Side-Chain Replacements in a Nanobody against a Haloferacaceae Ester Cyclase

The target is an ester cyclase from Haloferacaceae, and the sequence shown may be one domain of it. The binder is a nanobody, a single antibody domain that usually reaches its target through three loops, CDR1, CDR2 and CDR3. Residues are numbered sequentially along each chain, not by an antibody scheme.

Target sequence: MTETTVTKHEQAMSDYLALWHGEFSKIDVLSDSFVAYEPSAPGGEVRGPDAFEAYVRQLRTAFPDFTITPEAALEGEEIVMTEWTGTGTHEGEFNGLSPTGRTFEHRGMSKFVIEDGEIQEERMYYDPREIAEQLGFLEE

Starting binder sequence: EVQLVESGGGLVQAGESLRLSCAASGSISSFSEVGWYRQPPGKQREGVAAILRWDYTIYAESVKGRFAISKANAKNTVYLQMNSLRPEDTAVYYCKVWKNLKDYWGQGTQVTVSS

The predicted pose of the binder on its target:
Amino acid sequence: MTETTVTKHEQAMSDYLALWHGEFSKIDVLSDSFVAYEPSAPGGEVRGPDAFEAYVRQLRTAFPDFTITPEAALEGEEIVMTEWTGTGTHEGEFNGLSPTGRTFEHRGMSKFVIEDGEIQEERMYYDPREIAEQLGFLEE
Amino acid sequence: EVQLVESGGGLVQAGESLRLSCAASGSISSFSEVGWYRQPPGKQREGVAAILRWDYTIYAESVKGRFAISKANAKNTVYLQMNSLRPEDTAVYYCKVWKNLKDYWGQGTQVTVSS
């Protein structure tokens, strides 16, 4: 086996997944200075726990079944790198657009910075055009 | 290649319980996802429950509080405890694992819930 896993960050990562799935009782996993670099967010980022919760609530209104599946992870001392799949069905308003009923499935990678069990940063790398195409917003 | 064998399906009355098992040919601790899907008659296959990395569990809304997924790493087995079964739970249930960017599926086990 060539994989090496350090489970130091297991609880923080599980709590963070819970946030994306709407379990906001776990919000304290985010530091007060938390930032998510999220390509689909206005301005490309979401700063602080309160803004992050608001963002995810809006996302889950548009995509109530939104799911993140972590495909691979490399865990270091303060850095976690992940590959993930995101899925959802467009059932509510998204960026001013009426629901289409279409589904999306896309993949991306993230870098996390974690200190003392609190997540300081997630930087997401994915192409938001993939979601737009699958929902029918880029068809010409 | 990973082989998966489901067992524990059958015919039961509404309100009864079943426990499904899925034996894997490899170590289940090495998978990024282990889970259960089902295909109701005439419908698309849908997710039921999964254990993701960091032991995060996901359940379909229709089964929350009634079904429980678990795993026994020493036995390379994934379980689905299904309580308070309803006729709507009738389906072929499939075990699935995800490893190295590939899905592996079992052959399925039929669960039929009569009213």

The starting design has no confidently modelled placement on the target, so none of its side chains can be assigned a contact. It serves as the first baseline, and each candidate is compared with the baseline of the moment. No laboratory measurement supports these rankings; structures and outcomes alike are computed.

1. The first candidate carries Arg53Tyr in CDR2. What Arg53 touches in the baseline is unknown, because the pose is unresolved. With Tyr53 installed, the binder is predicted to prove inferior, and the baseline stays. The new pose is also uncertain. The replacement trades a positive charge for a neutral aromatic ring, which may be a poor exchange against a target rich in acidic residues.

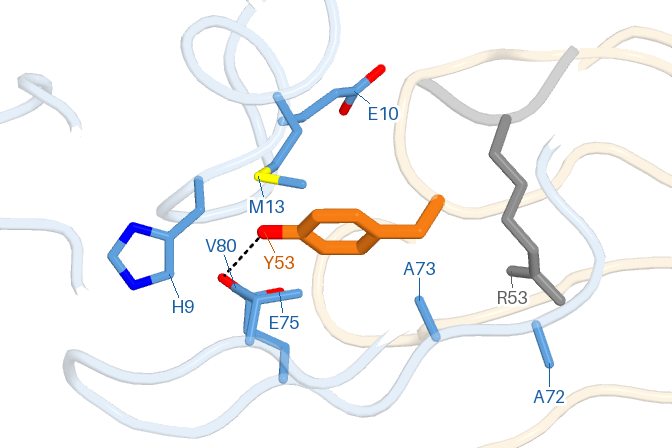
Close-up of Arg53Tyr, with the old side chain in gray, the new one in orange and target residues, including Glu10, Met13, Ala72 and Glu75, in blue. The close-ups each come from a single predicted structure, whose polar contacts are dashed; the discussion ignores those that don't recur across predictions.

2. Candidate 2 carries Tyr56Asp, also in CDR2. The contacts of Tyr56 are likewise unresolved in the baseline. With Asp56, the binder may well bind the target less avidly, by prediction, and the baseline is kept. No reliable contacts can be read for Asp56 either. A likely reason is charge: the replacement brings a negative side chain to a target that is already strongly acidic.

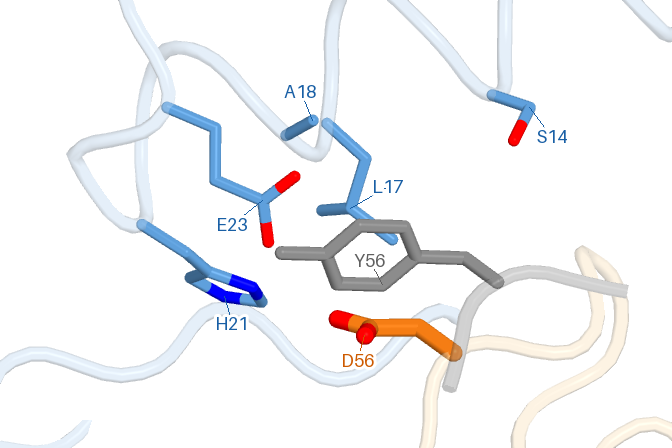
Close-up of Tyr56Asp with target residues Ser14, Leu17, Ala18, His21 and Glu23.

3. Candidate 3 combines Tyr56Arg in CDR2 with Trp98Tyr and Leu101His in CDR3. None of the three original residues has an assignable contact. Basically, the trio is predicted to push binding downward, so the baseline is unchanged. The model does not place the new side chains with confidence. The three replacements arrive together, and nothing here shows which of them is responsible.

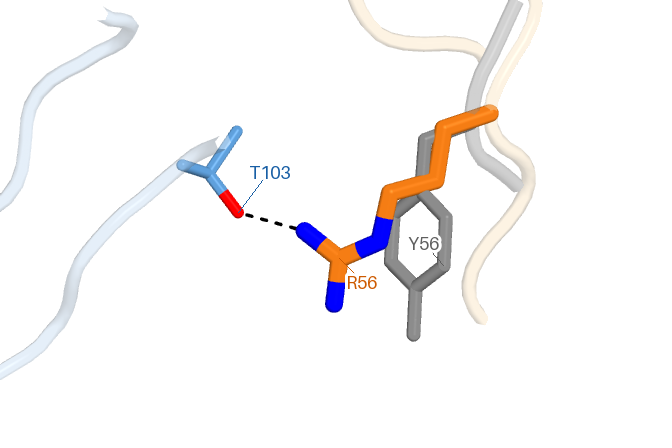
Close-up of Tyr56Arg near target residue Thr103, with the baseline binder laid onto the candidate's pose.

4. Candidate 4 carries Ile58Asn, near the end of CDR2. Ile58 has no known contact in the unresolved baseline pose. Incorporating Asn58 is predicted to boost affinity, and this candidate becomes the baseline. The complex now has a confident pose, yet Asn58 itself holds no lasting contact with the target. The contacts therefore do not explain the gain.

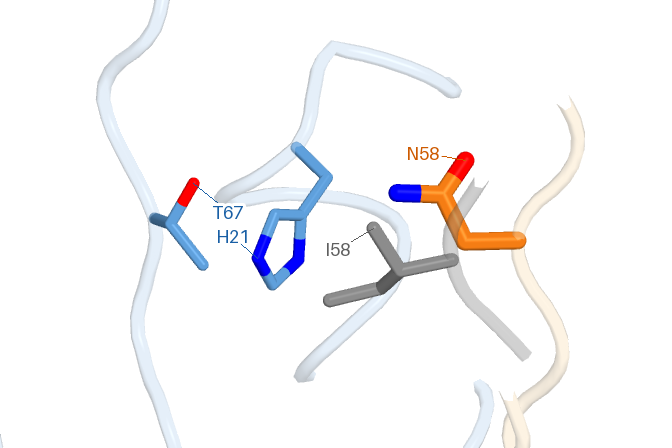
Close-up of Ile58Asn with target residues His21 and Thr67.

5. Candidate 5 combines Arg53Lys, Tyr56Phe and Leu101Ile. In the new baseline, Arg53 hydrogen-bonds to the backbone of target Pro70 and Glu71 and packs against Pro70 and Ala72. Tyr56 lies against Ser14, Leu17, Ala18, His21 and Glu23, with a hydrogen bond to Glu23, while Leu101 packs against Glu71 and Arg107. With all three replacements installed, the binder is predicted to prove a far inferior one, and the baseline stands. The confident pose is lost. Phenylalanine lacks the hydroxyl of tyrosine and cannot replace its hydrogen bond, which may contribute, but the three effects are not separated.

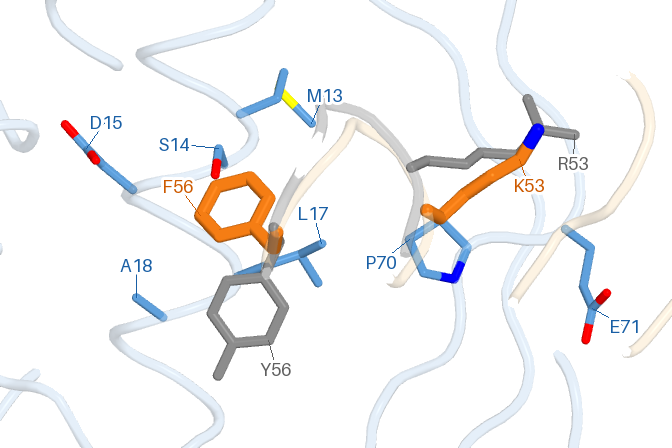
Close-up of Tyr56Phe and Arg53Lys with target residues including Ser14, Leu17, Pro70 and Glu71, the candidate laid onto the baseline's pose.

6. Candidate 6 carries Tyr56His alone. The tyrosine sits among target Ser14, Leu17, Ala18, His21 and Glu23 and hydrogen-bonds to Glu23. With His56, the binder may well bind the target much less avidly, according to the prediction, and the baseline remains. No dependable contacts replace the old ones. Histidine's smaller, more polar ring may fill this patch less well while its neighbors are unchanged.

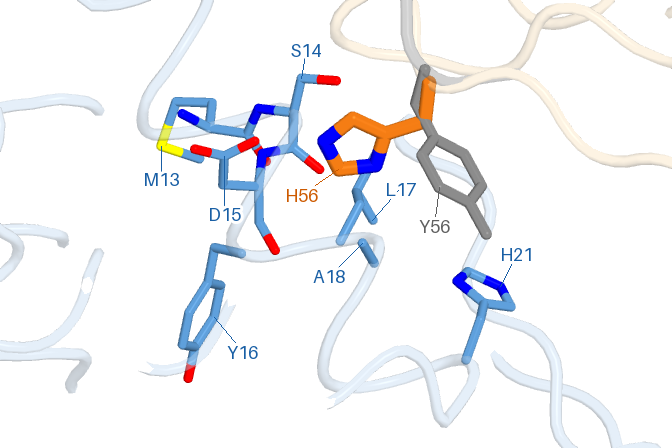
Close-up of Tyr56His with target residues including Ser14, Leu17, Ala18 and His21, the candidate laid onto the baseline's pose.

7. Candidate 7 joins Ser32Ala in CDR1 to Arg53Leu and Tyr56His in CDR2. Ser32 hydrogen-bonds to target Glu71, including its backbone. Arg53 bonds to the backbone of Pro70 and Glu71 and packs on Pro70 and Ala72; Tyr56 holds its patch from Ser14 to Glu23. Basically, the combination is predicted to push binding sharply downward, and the baseline is retained. The modelled interface is no longer reliable. Tyr56His alone already gives a large predicted loss, so the share of the other two cannot be judged.

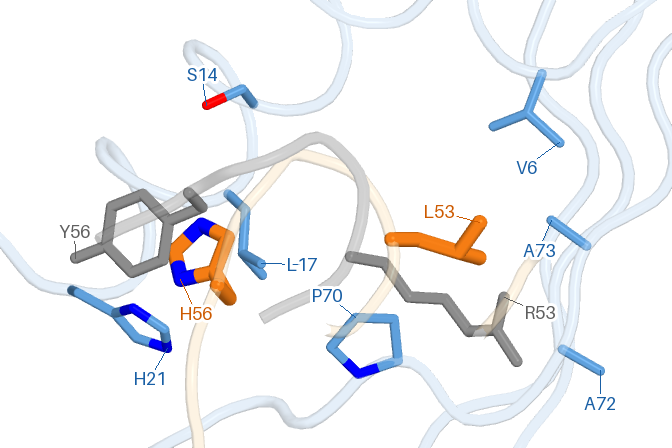
Close-up of Tyr56His and Arg53Leu with target residues including Ser14, Leu17, His21, Pro70 and Ala72.

8. Candidate 8 carries Leu52Val in CDR2. Leu52 packs against target Pro70. Incorporating Val52 is predicted to reduce affinity, though not among the largest losses, and the baseline does not change. The pose becomes uncertain, leaving no contact to assign to Val52. Valine is nonpolar too, but its shorter side chain may reach Pro70 less well.

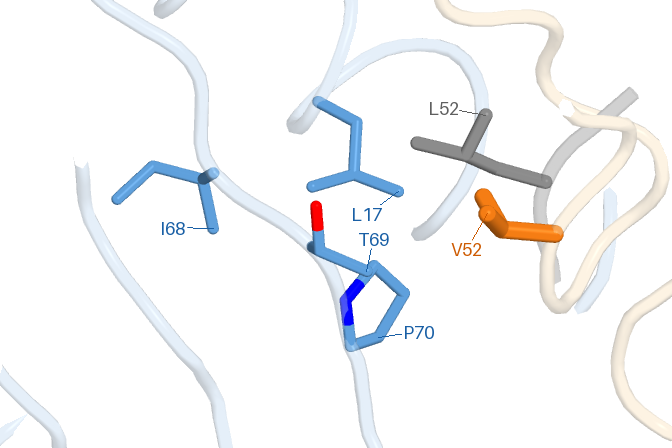
Close-up of Leu52Val with target residues Leu17, Ile68, Thr69 and Pro70.

9. Candidate 9 carries Ser32Ile in CDR1. The serine hydrogen-bonds to Glu71 of the target, both at the backbone and beyond it. With Ile32 installed, the binder is predicted to prove far inferior, so the baseline holds. The candidate yields no trustworthy placement. A bulky, nonpolar side chain is probably a poor neighbor for the charged Glu71.

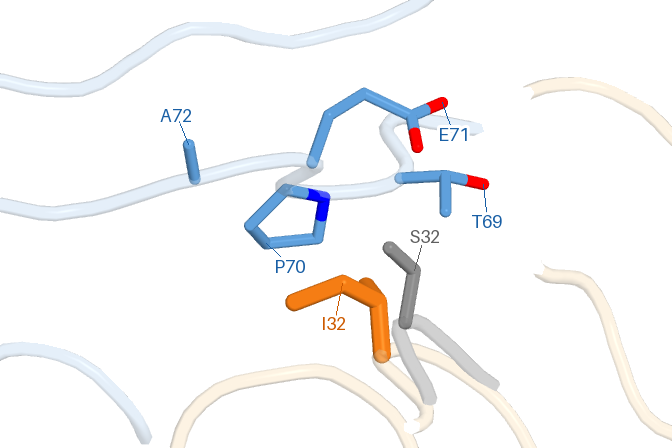
Close-up of Ser32Ile with target residues Thr69, Pro70, Glu71 and Ala72, the candidate laid onto the baseline's pose.

10. Candidate 10 combines Ser32His, Leu52Trp and Arg53Asn. The old residues work side by side: Ser32 bonds to Glu71, Leu52 packs on Pro70, and Arg53 bonds to the backbone of Pro70 and Glu71 while packing on Pro70 and Ala72. With these replacements, the binder may well bind the target far less avidly, by prediction, and the baseline is kept. Its contacts cannot be resolved. Asparagine is shorter than arginine and uncharged, which may hurt, but the individual contributions remain unknown.

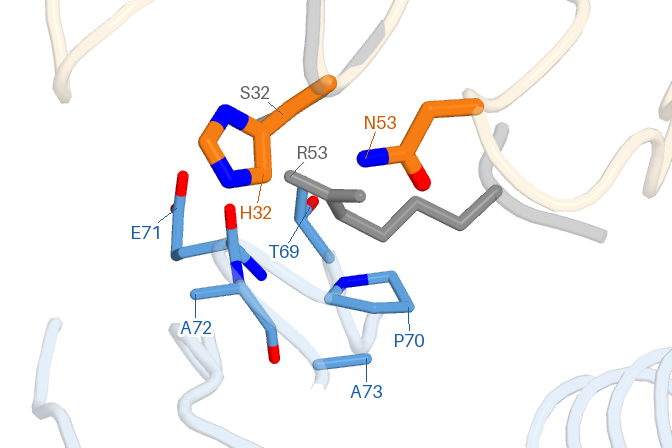
Close-up of Arg53Asn and Ser32His with target residues Thr69, Pro70, Glu71, Ala72 and Ala73, the candidate laid onto the baseline's pose.

11. Candidate 11 carries Ser32Ala. As before, Ser32 hydrogen-bonds to target Glu71 and its backbone. Basically, Ala32 is predicted to push binding nowhere, and the baseline keeps its serine. Ala32 packs against Glu71 without a hydrogen bond, while Arg53 gains packing on Glu71 and gives up Ala72. The serine's hydrogen bonds thus seem to add little here, which makes size the likelier problem with isoleucine at this position.

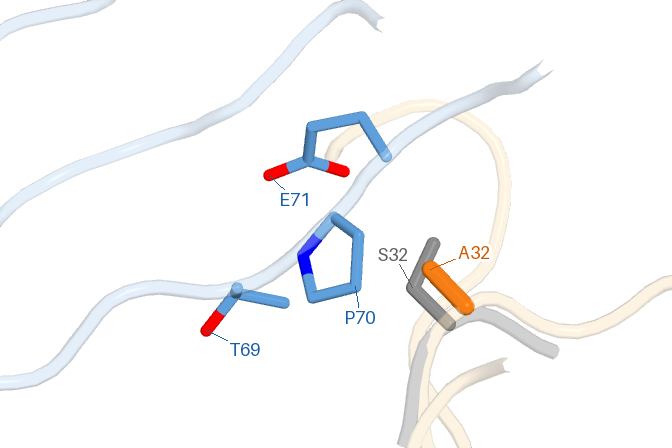
Close-up of Ser32Ala with target residues Thr69, Pro70 and Glu71.

12. Candidate 12 carries Trp98Arg in CDR3. Trp98 packs against target Glu71 and hydrogen-bonds to it. Incorporating Arg98 is predicted to boost affinity by a large margin, and this candidate becomes the baseline. Arg98 still packs on Glu71 but now forms a salt bridge with it. Arg53 also packs on Glu71, while Ser32 loses its bond to that residue's backbone. Pairing a positive side chain with the negative glutamate is the likely source of the gain.

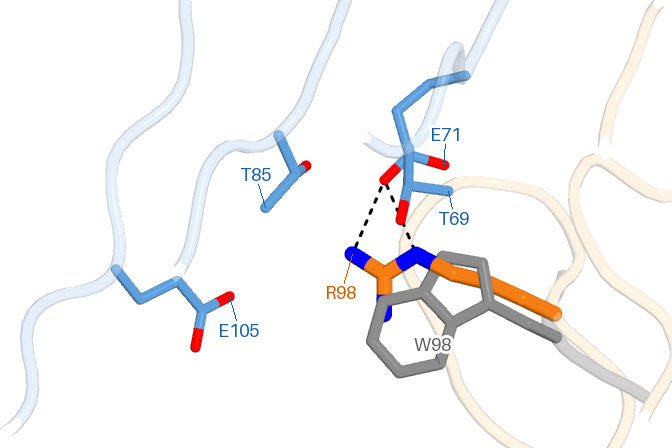
Close-up of Trp98Arg with target residues Thr69, Glu71, Thr85 and Glu105.

13. Candidate 13 combines Leu52Met, Tyr56His and Asn58Ile, the last restoring the starting residue. Leu52 packs on target Pro70; Tyr56 packs on Leu17, Ala18, His21 and Glu23 and hydrogen-bonds to Glu23; Asn58 has no stable contact. With the trio installed, the binder is predicted to prove superior, and it becomes the baseline. Met52 reaches His21, Ile68, Thr69 and Pro70. His56 packs on Ser14, Leu17 and Ala18 and hydrogen-bonds to His21 and Ser14, including the serine's backbone. Ile58 packs on His21. Elsewhere, Lys64 gains a salt bridge with Glu23, while Trp54 loses a hydrogen bond from its own backbone to Ser14. Methionine's longer nonpolar chain may help, but the gain belongs to the set.

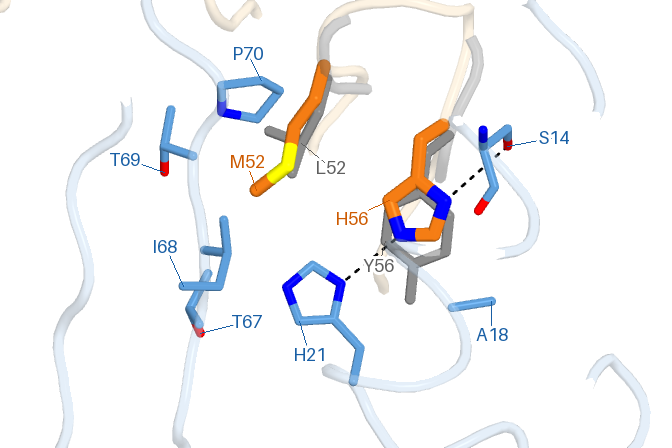
Close-up of Tyr56His and Leu52Met with target residues including Ser14, Ala18, His21, Ile68 and Pro70.

14. Candidate 14 carries Trp54Ile in CDR2. Trp54 packs against target Glu10, Met13, Ser14, Leu17, Pro70, Ala73 and Thr82, and hydrogen-bonds to Glu75. With Ile54, the binder may well bind the target much less avidly, as modelled, and the baseline stays. The confident pose disappears. Isoleucine is nonpolar but much smaller, and it cannot form the side-chain hydrogen bond available to tryptophan.

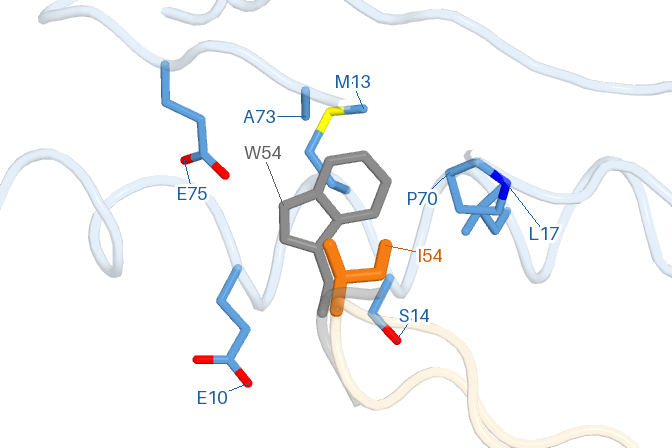
Close-up of Trp54Ile with target residues including Glu10, Met13, Leu17, Pro70 and Glu75, the candidate laid onto the baseline's pose.

15. Candidate 15 combines His56Ser, Arg98Asn and Leu101Ser. His56 bonds to target Ser14 and His21 and packs on Ser14, Leu17 and Ala18; Arg98 packs on Glu71 and forms its salt bridge; Leu101 packs on Glu71 and Arg107. Basically, the trio is predicted to push binding steeply downward, and the baseline is not replaced. No contacts can be assigned with confidence. Losing the positive charge at position 98 may matter, though the three replacements are not tested apart.

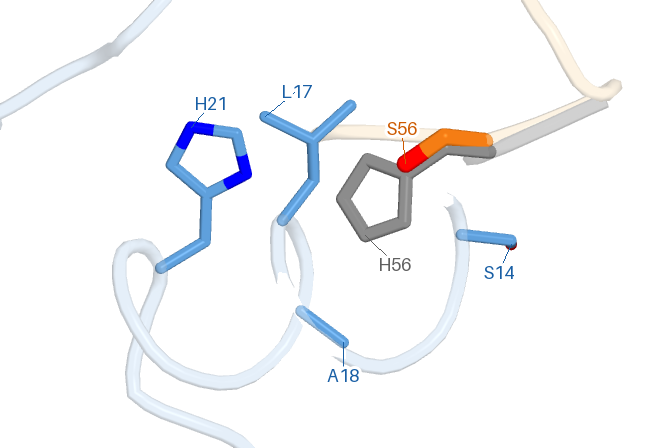
Close-up of His56Ser with target residues Ser14, Leu17, Ala18 and His21.

The best design overall is candidate 13, predicted to bind far better than the start. It differs from the starting design by Leu52Met, Tyr56His and Trp98Arg; position 58 is isoleucine again.

Final binder sequence: EVQLVESGGGLVQAGESLRLSCAASGSISSFSEVGWYRQPPGKQREGVAAIMRWDHTIYAESVKGRFAISKANAKNTVYLQMNSLRPEDTAVYYCKVRKNLKDYWGQGTQVTVSS

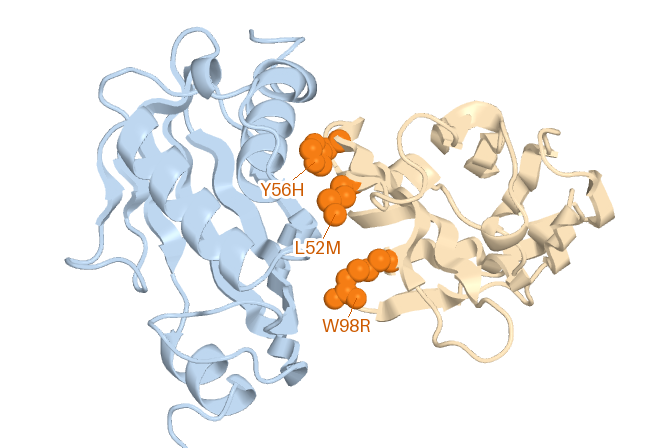
The whole final complex, with the target in pale blue, the binder in pale orange and the side chains that differ from the start shown as orange spheres.

What this target wants from a binder, as far as the predictions show, is a nonpolar CDR2 core flanked by positive charge. Trp54 is the broadest contact, and the predictions favor keeping its large aromatic side chain. Position 52 suits a long, flexible nonpolar residue: leucine serves, valine is worse, and methionine appears in the best set.

Around target Glu71, the predictions favor arginine at position 98. Arginine is also the best residue tried at 53, although only tyrosine was tested there alone. Position 32 should stay small: serine and alanine rank alike, while isoleucine is much worse. Leucine is the safe choice at 101, but its replacements came only in combinations.

Positions 56 and 58 depend on their surroundings. Histidine at 56 fails alone in an earlier baseline yet belongs to the best design alongside Met52 and Ile58. Asparagine at 58 helps the starting design, yet isoleucine returns in that same set. Such neighbors are best tested together.

Added negative charge is best avoided: Asp56 is predicted to be harmful, and the binder's own Asp55 lies near target Glu10, a like-charge pairing that remains untested. Lys64, which pairs with Glu23 in the final model, is worth keeping.